Researcher: A binder at this site has to satisfy the exposed backbone of a strand while covering hydrophobic side chains that lie among charged ones. The target is a phosphotransferase from Acetobacteraceae, possibly just one domain of it.

Target sequence: MLTRDDILRHIPHQGASCLLDAATRWDETSLEATTRLHNVPANPYRVADHLPPITGIEMAMQAAALHGALTAHETRQGWLTSVRDVLIHCDRLDNPAWDSLTIIVTRKHQAHSGMIYDFTLTAPSAGLLLGGTGTVMLPTDKPS

Starting minibinder, 64 residues: RVLRLDLDPEEEPVRRDGRDYTALIFRWTDDGDEWELAYLVDDETGRARLDYLSRNGERIPYAR

Predicted structure:
């Protein structure tokens, strides 16, 4: 299990920009993370005092970055070049009935130039809040 | 209800603080609201970061 301090050592997102609280398990293909930060009023991703569901994609991208760092020693910062089959089942992520959210990312493909991850975001009382597939491009001439 | 999305970004060149970037802007409509999620890619280093999220023109800037 990785704590929030451990996560901050592996990904470039720092302070309030890091949306993950813990990584509970991972292997060569997947990572499970959790967060309680969806209910923090000072969360910088809030729009009009609500945490929009699209923020779950950023949670997934941070979990995918963490997975790459742990399993492939990937230090390059990638960017989202597409999302496909995204289904969003909620109007907002901040909900006191959902004490924590679970993020699962699964690597479907890895190449030098990029990666493909499936992702889900779930809540204990509501099940699936968001799911989809994201393609992440990685820079081919990595700066030092 | 369920929102279904397949998104590709629009790419725009951006010059900021004397450096060249490529902005990757994902746009969609949800229940009458106009949304943008923007990433900024440094053309020289290839480093990317979340630039902003907006709803009906109300931006949350992420200069991090």
């Amino acid at each position: 299990m990785l704590t929030r301090d451990d996560i901050l050592r592996h990904i470039p997102h720092q302070g309030a920009s890091c949306l993950l609280d813990a990584a509970t398990r991972w292997d060569e293909t997947s990572l499970e993370a959790t967060t309680r930060l969806h209910n923090v009023p000072a969360n910088p991703y809030r729009v009009a005092d609500h945490l929009p569901p699209i923020t779950g994609i950023e949670m997934a991208m941070q979990a995918a970055a963490l997975h790459g760092a742990l399993t492939a020693h990937e230090t390059r910062q990638g960017w989202l070049t597409s999302v496909r089959d995204v289904l969003i089942h909620c109007d907002r992520l901040d909900n006191p009935a959902w004490d924590s959210l679970t993020i699962i990312v699964t690597r479907k493909h890895q190449a030098h130039s990029g990666m493909i991850y499936d992702f889900t975001l779930t809540a204990p009382s509501a099940g699936l809040l968001l799911g989809g597939t994201g393609t992440v491009m990685l820079p081919t001439d990595k700066p030092s | 209800r369920v929102l279904r999305l397949d998104l590709d970004p629009e790419e725009e060149p951006v010059r900021r603080d004397g450096r060249d970037y490529t902005a990757l802007i994902f746009r969609w409509t949800d229940d009458g609201d106009e949304w943008e999620l923007a990433y900024l890619v440094d053309d020289e280093t290839g480093r990317a970061r979340l630039d902003y999220l907006s709803r009906n023109g109300e931006r949350i800037p992420y200069a991090r």

Modeller: The structures here are computed, so every effect on binding is a prediction rather than a measurement. Each design is made from the running best and compared with it, and its replacements carry forward only if it improves on it.

Researcher: What do L50P/R64E do to the starting design?

Modeller: Binder L50, in strand 5, rests on target Y45, and the terminal R64 on target P44. The pair is predicted to be harmful, and no reliable pose emerges. Proline lacks a backbone NH and may disrupt the strand, though the charge reversal could also matter.

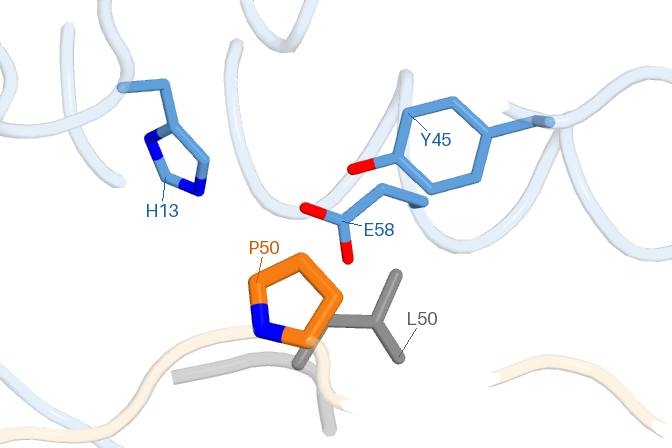
L50P near target H13, Y45 and E58, with the old side chain gray, the new one orange and target residues blue. Throughout, dashed lines are the polar contacts of just the one model drawn; some don't hold up in repeat predictions, and the text doesn't count them.

Researcher: And F26A/Y62F?

Modeller: Binder F26, in strand 3, covers target L80 and T81, while loop residue Y62 meets target P44 and Y45. This design is predicted to bind worse, with its placement uncertain. Losing a whole ring at 26 seems a likelier cause than losing a hydroxyl at 62.

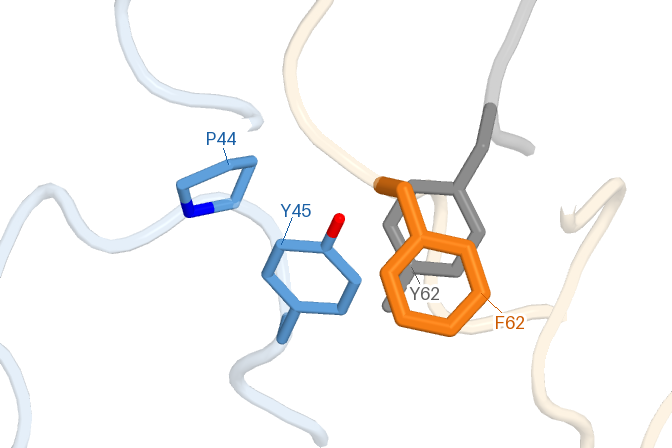
Y62F, overlaid on the earlier pose, beside target P44 and Y45.

Researcher: Binder V41 touches target W79, and binder L53 touches target V47 and I54. What about V41L/L53Q?

Modeller: It is predicted to bind worse. L41 still meets target W79. Q53 keeps target V47 and hydrogen-bonds to the target Y45 backbone, but leaves I54, while binder L5 loses its packing against target V86. The new bond may not repay the lost hydrophobic contact.

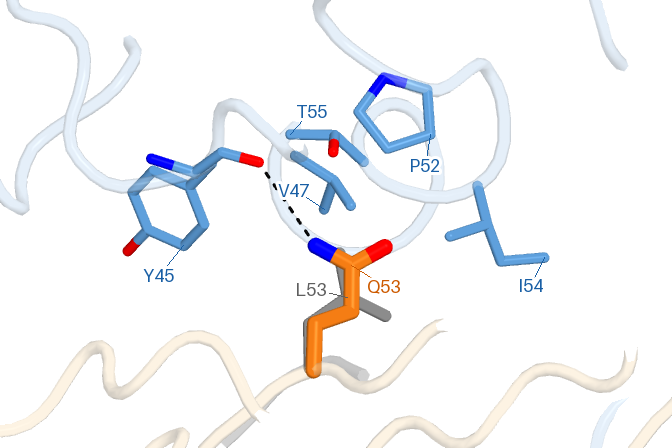
L53Q among target Y45, V47, P52 and I54.

Researcher: How does L3A/R47L fare?

Modeller: Binder L3, in strand 1, both pairs its backbone with target I88 and packs against it; binder R47 lies against target Q77. These replacements are predicted to be very harmful, leaving no dependable pose. Alanine can still make backbone bonds, so lost side-chain packing is a plausible contributor.

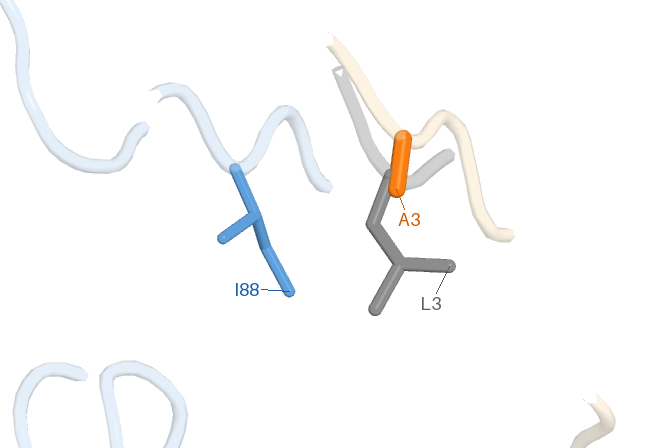
L3A beside target I88.

Researcher: What happens with L7I/R55L?

Modeller: Binder L7 sits against target V83, its backbone bonding to V83 and R84, and binder R55 contacts target V47. The design is predicted to bind worse. Its contacts are unresolved, so neither replacement can be singled out.

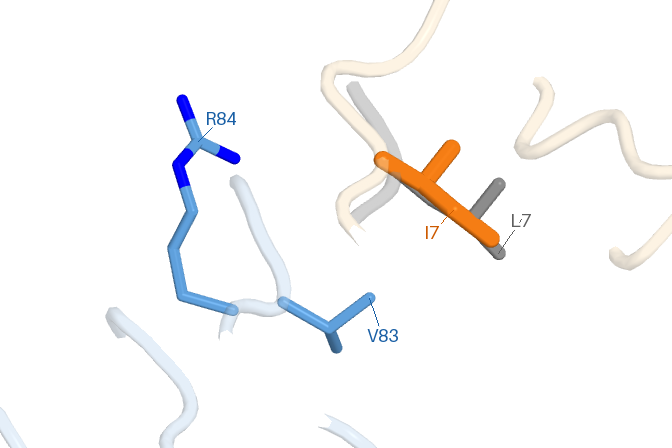
L7I beside target V83 and R84.

Researcher: Binder R4 leans on target L87, and binder Y39 hydrogen-bonds to target E58. What of R4G/Y39F?

Modeller: Together they are predicted to be very harmful, and the binder has no settled position. Glycine may loosen strand 1, while phenylalanine lacks the hydroxyl that partnered the target carboxylate. Either could be responsible.

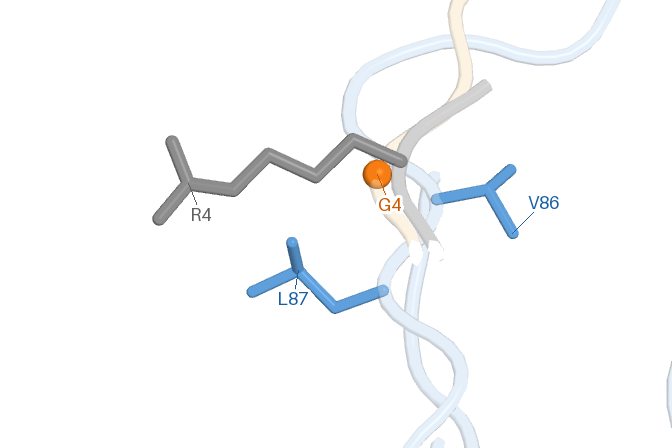
R4G near target V86 and L87.

Researcher: And L3M/V41Y, where the old residues contact target I88 and W79 respectively?

Modeller: That design is predicted to bind worse. No trustworthy pose shows why, although flexible methionine and bulky tyrosine might each fit less neatly than the originals.

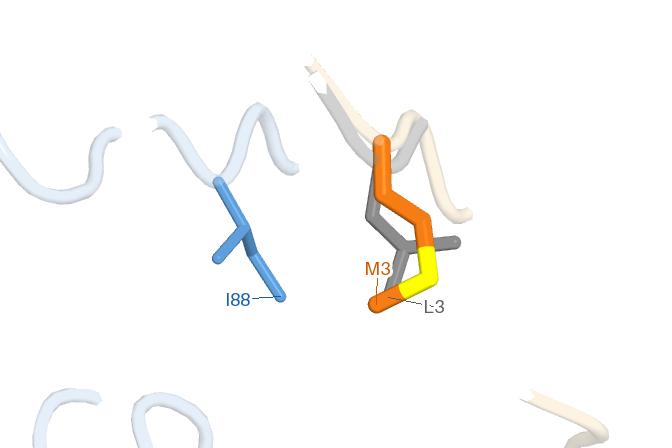
L3M beside target I88.

Researcher: What about A48S/L50V, both in strand 5?

Modeller: Binder A48 touches target W79 and bonds through its backbone to target Q77; binder L50 rests on target Y45. This design is predicted to bind far better and becomes the running best. S48 keeps W79 and now hydrogen-bonds to the target G78 backbone. V50 contacts target Y45 and E58, and binder Y39 also gains packing against that glutamate. Valine favors strands and may allow a closer fit, but the credit belongs to the pair.

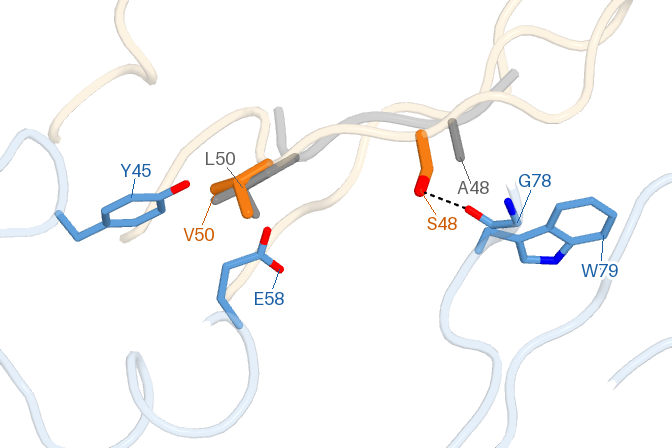
A48S/L50V with target Y45, E58, G78 and W79.

Researcher: On that background, what does L3R/W35F do?

Modeller: Binder L3 still lies against target I88, and binder W35, in strand 4, covers target V47 and P52. The combination is predicted to be very harmful, with no convincing pose. A charge at a hydrophobic contact and a smaller ring could both cost packing.

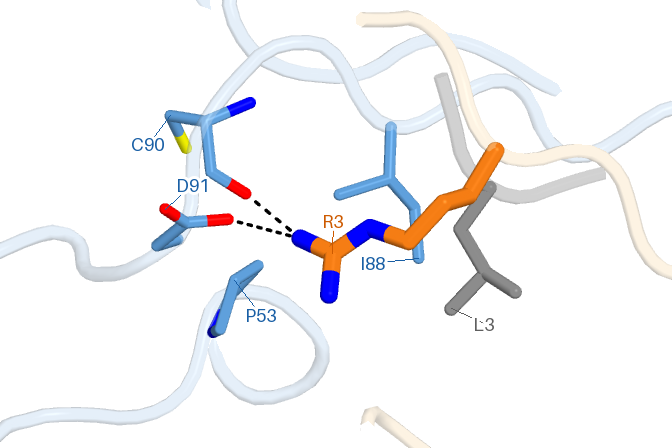
L3R near target P53, I88, C90 and D91.

Researcher: And L37K/E58D?

Modeller: Binder L37 only grazes target I54, and the binder's own E58 has no lasting target contact. The design is predicted to bind far worse. K37 forms a salt bridge with target E58, binder P9 gains contact with target T81, and binder D58 stays unengaged. Stripping water from a lysine near hydrophobic residues may cost more than the bridge returns.

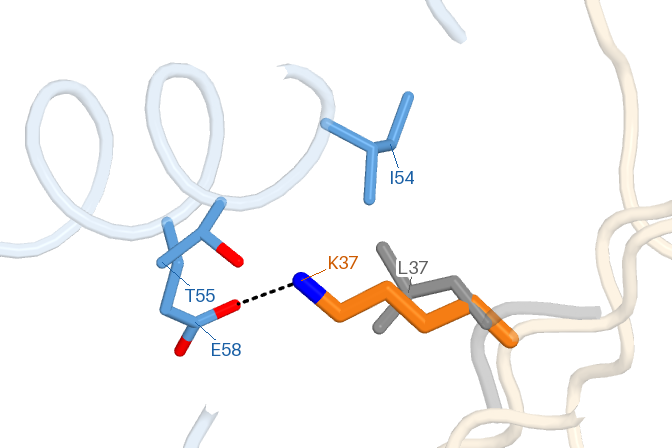
L37K with target I54, T55 and E58.

Researcher: Binder F26 now sits on target L80, while binder Y62 touches and hydrogen-bonds to target S17. How does F26N/Y62F do?

Modeller: It is predicted to bind far worse, and the pose is uncertain. Polar asparagine is probably a poor partner for leucine, though removing the tyrosine hydroxyl may contribute.

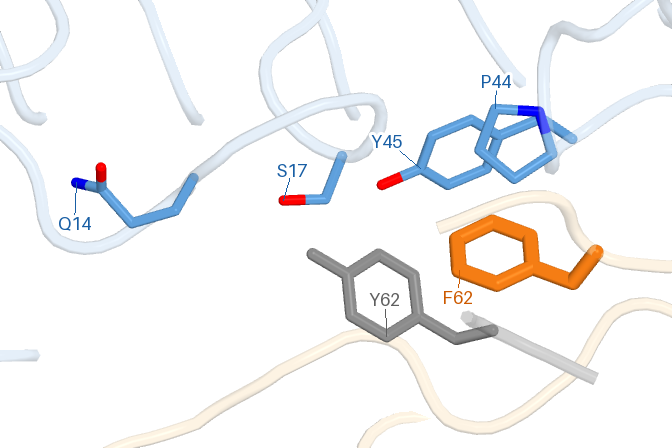
Y62F, overlaid on the earlier pose, near target Q14, S17, P44 and Y45.

Researcher: What about D8T/F26A?

Modeller: Binder D8, in a loop, forms a salt bridge with target R84, and binder F26 covers target L80. Replacing both is predicted to be very harmful. The new contacts cannot be assigned, but removing the charge and the ring plausibly weakens two neighboring anchors.

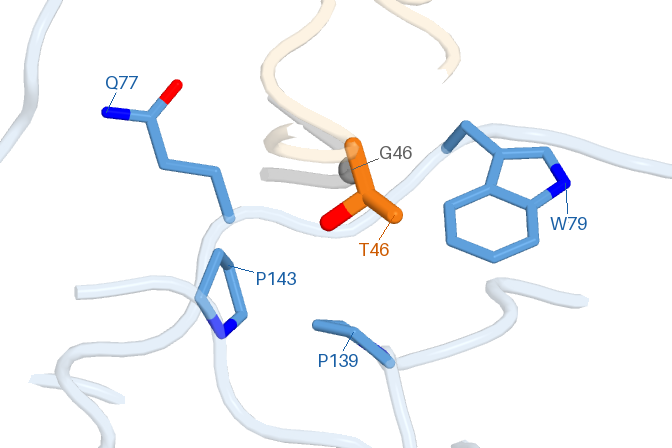
G46T near target Q77, W79, P139 and P143.

Researcher: Before that design in the series comes W28L/G46T, made from the same running best. How does it fare?

Modeller: Binder W28 packs against target I54, and binder G46 skims target Q77, G78, W79 and P139. It is predicted to bind worse. L28 retains I54, T46 meets target W79 and P139, and some packing appears elsewhere. However, binder S48 loses target W79, and binder L53 loses target P52 and I54. The added contacts may displace more useful ones, whereas D8T/F26A removes contacting groups outright.

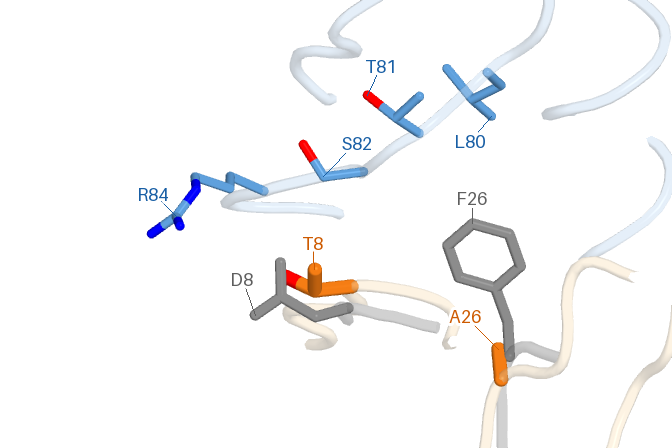
D8T/F26A with target L80, T81, S82 and R84.

Researcher: And D8Y/F26W, at the binder positions facing target R84 and L80?

Modeller: This is predicted to bind far worse, without a reliable pose. Tyrosine cannot supply the salt bridge, and tryptophan may be too large. Position 26 never changes alone, so its apparent preference for phenylalanine is an inference.

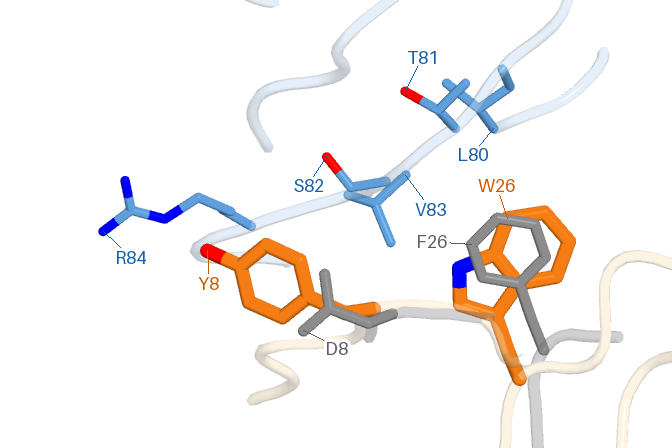
D8Y/F26W along target L80 to R84.

Researcher: What does D6N/I60V do?

Modeller: Binder D6 contacts target R84 and bonds to the target D85 backbone, placing two negative charges close together. Binder I60, in strand 6, touches target V47. The pair is predicted to be helpful and joins the running best. N6 keeps both contacts, V60 touches target R46 and V47, and binder L5 gains a backbone bond to target D85. The neutral amide probably relieves repulsion, though V60 may share the credit.

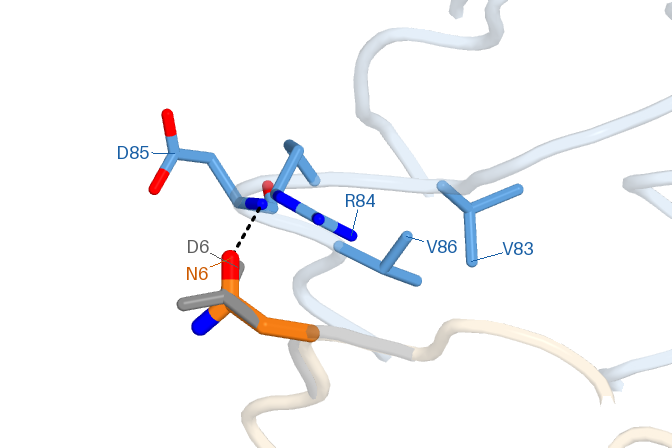
D6N beside target V83, R84, D85 and V86.

Researcher: How about L5I/R55W?

Modeller: Binder L5 pairs its backbone with target D85 and V86, and binder R55 now only brushes target V47 and A48. The design is predicted to bind far worse. W55 packs against both, and I5 against V86, but the D85 bond disappears. Binder V2 and Y39 also lose packing on target L87 and L80 respectively. Branching beside the backbone at position 5 may disturb the strand pairing.

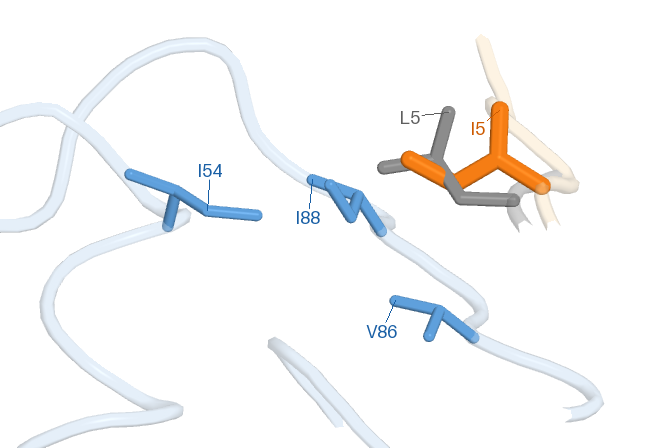
L5I among target I54, V86 and I88.

Researcher: And L5V/P61I, with binder L5 paired as before and binder P61 just reaching target P44?

Modeller: These replacements are predicted to be harmful. I61 makes no steady contact. Like isoleucine, V5 packs against target V86 but loses the D85 bond. The same L87 and L80 contacts go, as does binder L7's bond to target R84. This repetition supports the inference about branching.

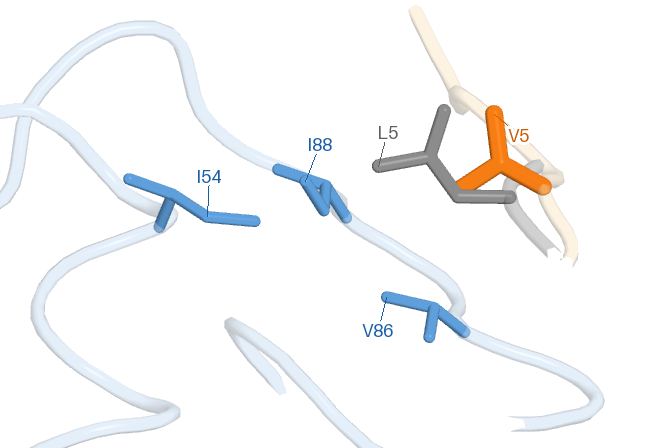
L5V among target I54, V86 and I88.

Researcher: What about E58V/Y62L?

Modeller: Binder E58 lightly touches target V47 and A48. Binder Y62 hydrogen-bonds to target S17 and packs against S17 and Y45. This design is predicted to bind better and becomes the running best. L62 gives up S17 and lies on target P44 and Y45, while V58 has no persistent contact. Binder W35 and R55 both gain packing on target V47. Leucine may suit this target loop better, although an indirect effect of V58 is possible.

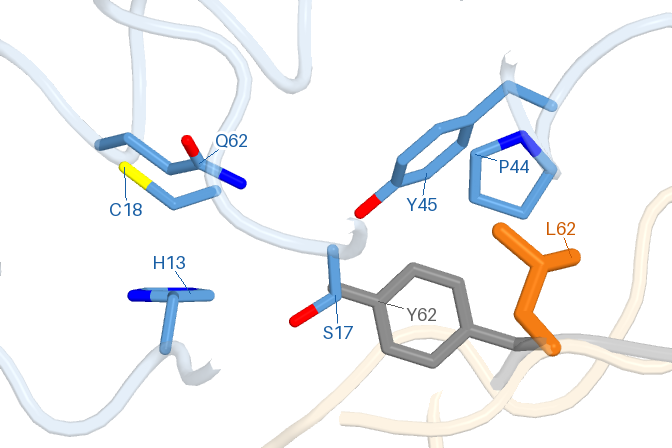
Y62L near target S17, P44 and Y45.

Researcher: Which design is best overall?

Modeller: The one carrying D6N/A48S/L50V/E58V/I60V/Y62L. It is predicted to bind far better than the start, with a confidently modelled interface.

Final sequence: RVLRLNLDPEEEPVRRDGRDYTALIFRWTDDGDEWELAYLVDDETGRSRVDYLSRNGVRVPLAR

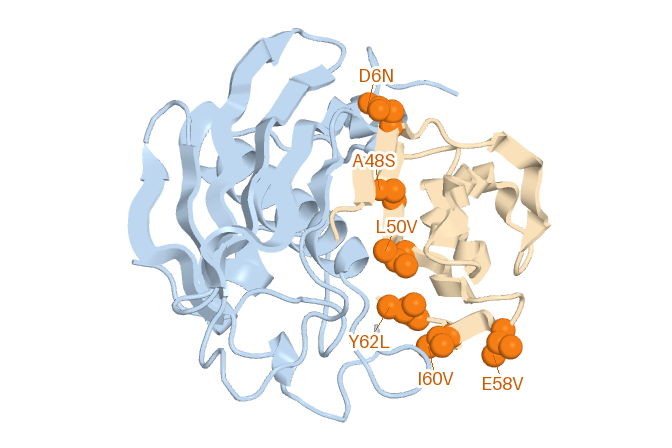
The final complex, with the target pale blue, the binder pale orange and side chains that differ from the start as orange spheres.

Researcher: So what does this target want from a binder?

Modeller: The predictions favor a binder strand paired along target V83 to I88, with leucines at 3, 5 and 7 and a neutral hydrogen-bonding residue at 6. Binder R1 and D8 flank it with salt bridges to target D91 and R84.

Across the binder's sheet, they favor aromatics: F26 on target L80, W28 on target I54, W35 on target V47 and P52, and Y39 bonded to target E58. Small binder residues S48 and V50 suit target W79 and Y45 respectively, while aliphatic L53, V60 and L62 cover the target loop from P44 to P52.

They disfavor charged or polar side chains at the hydrophobic contacts, glycine or proline replacements within strands, and beta-branching at binder position 5. Because the replacements come in pairs, each single-position preference remains an inference.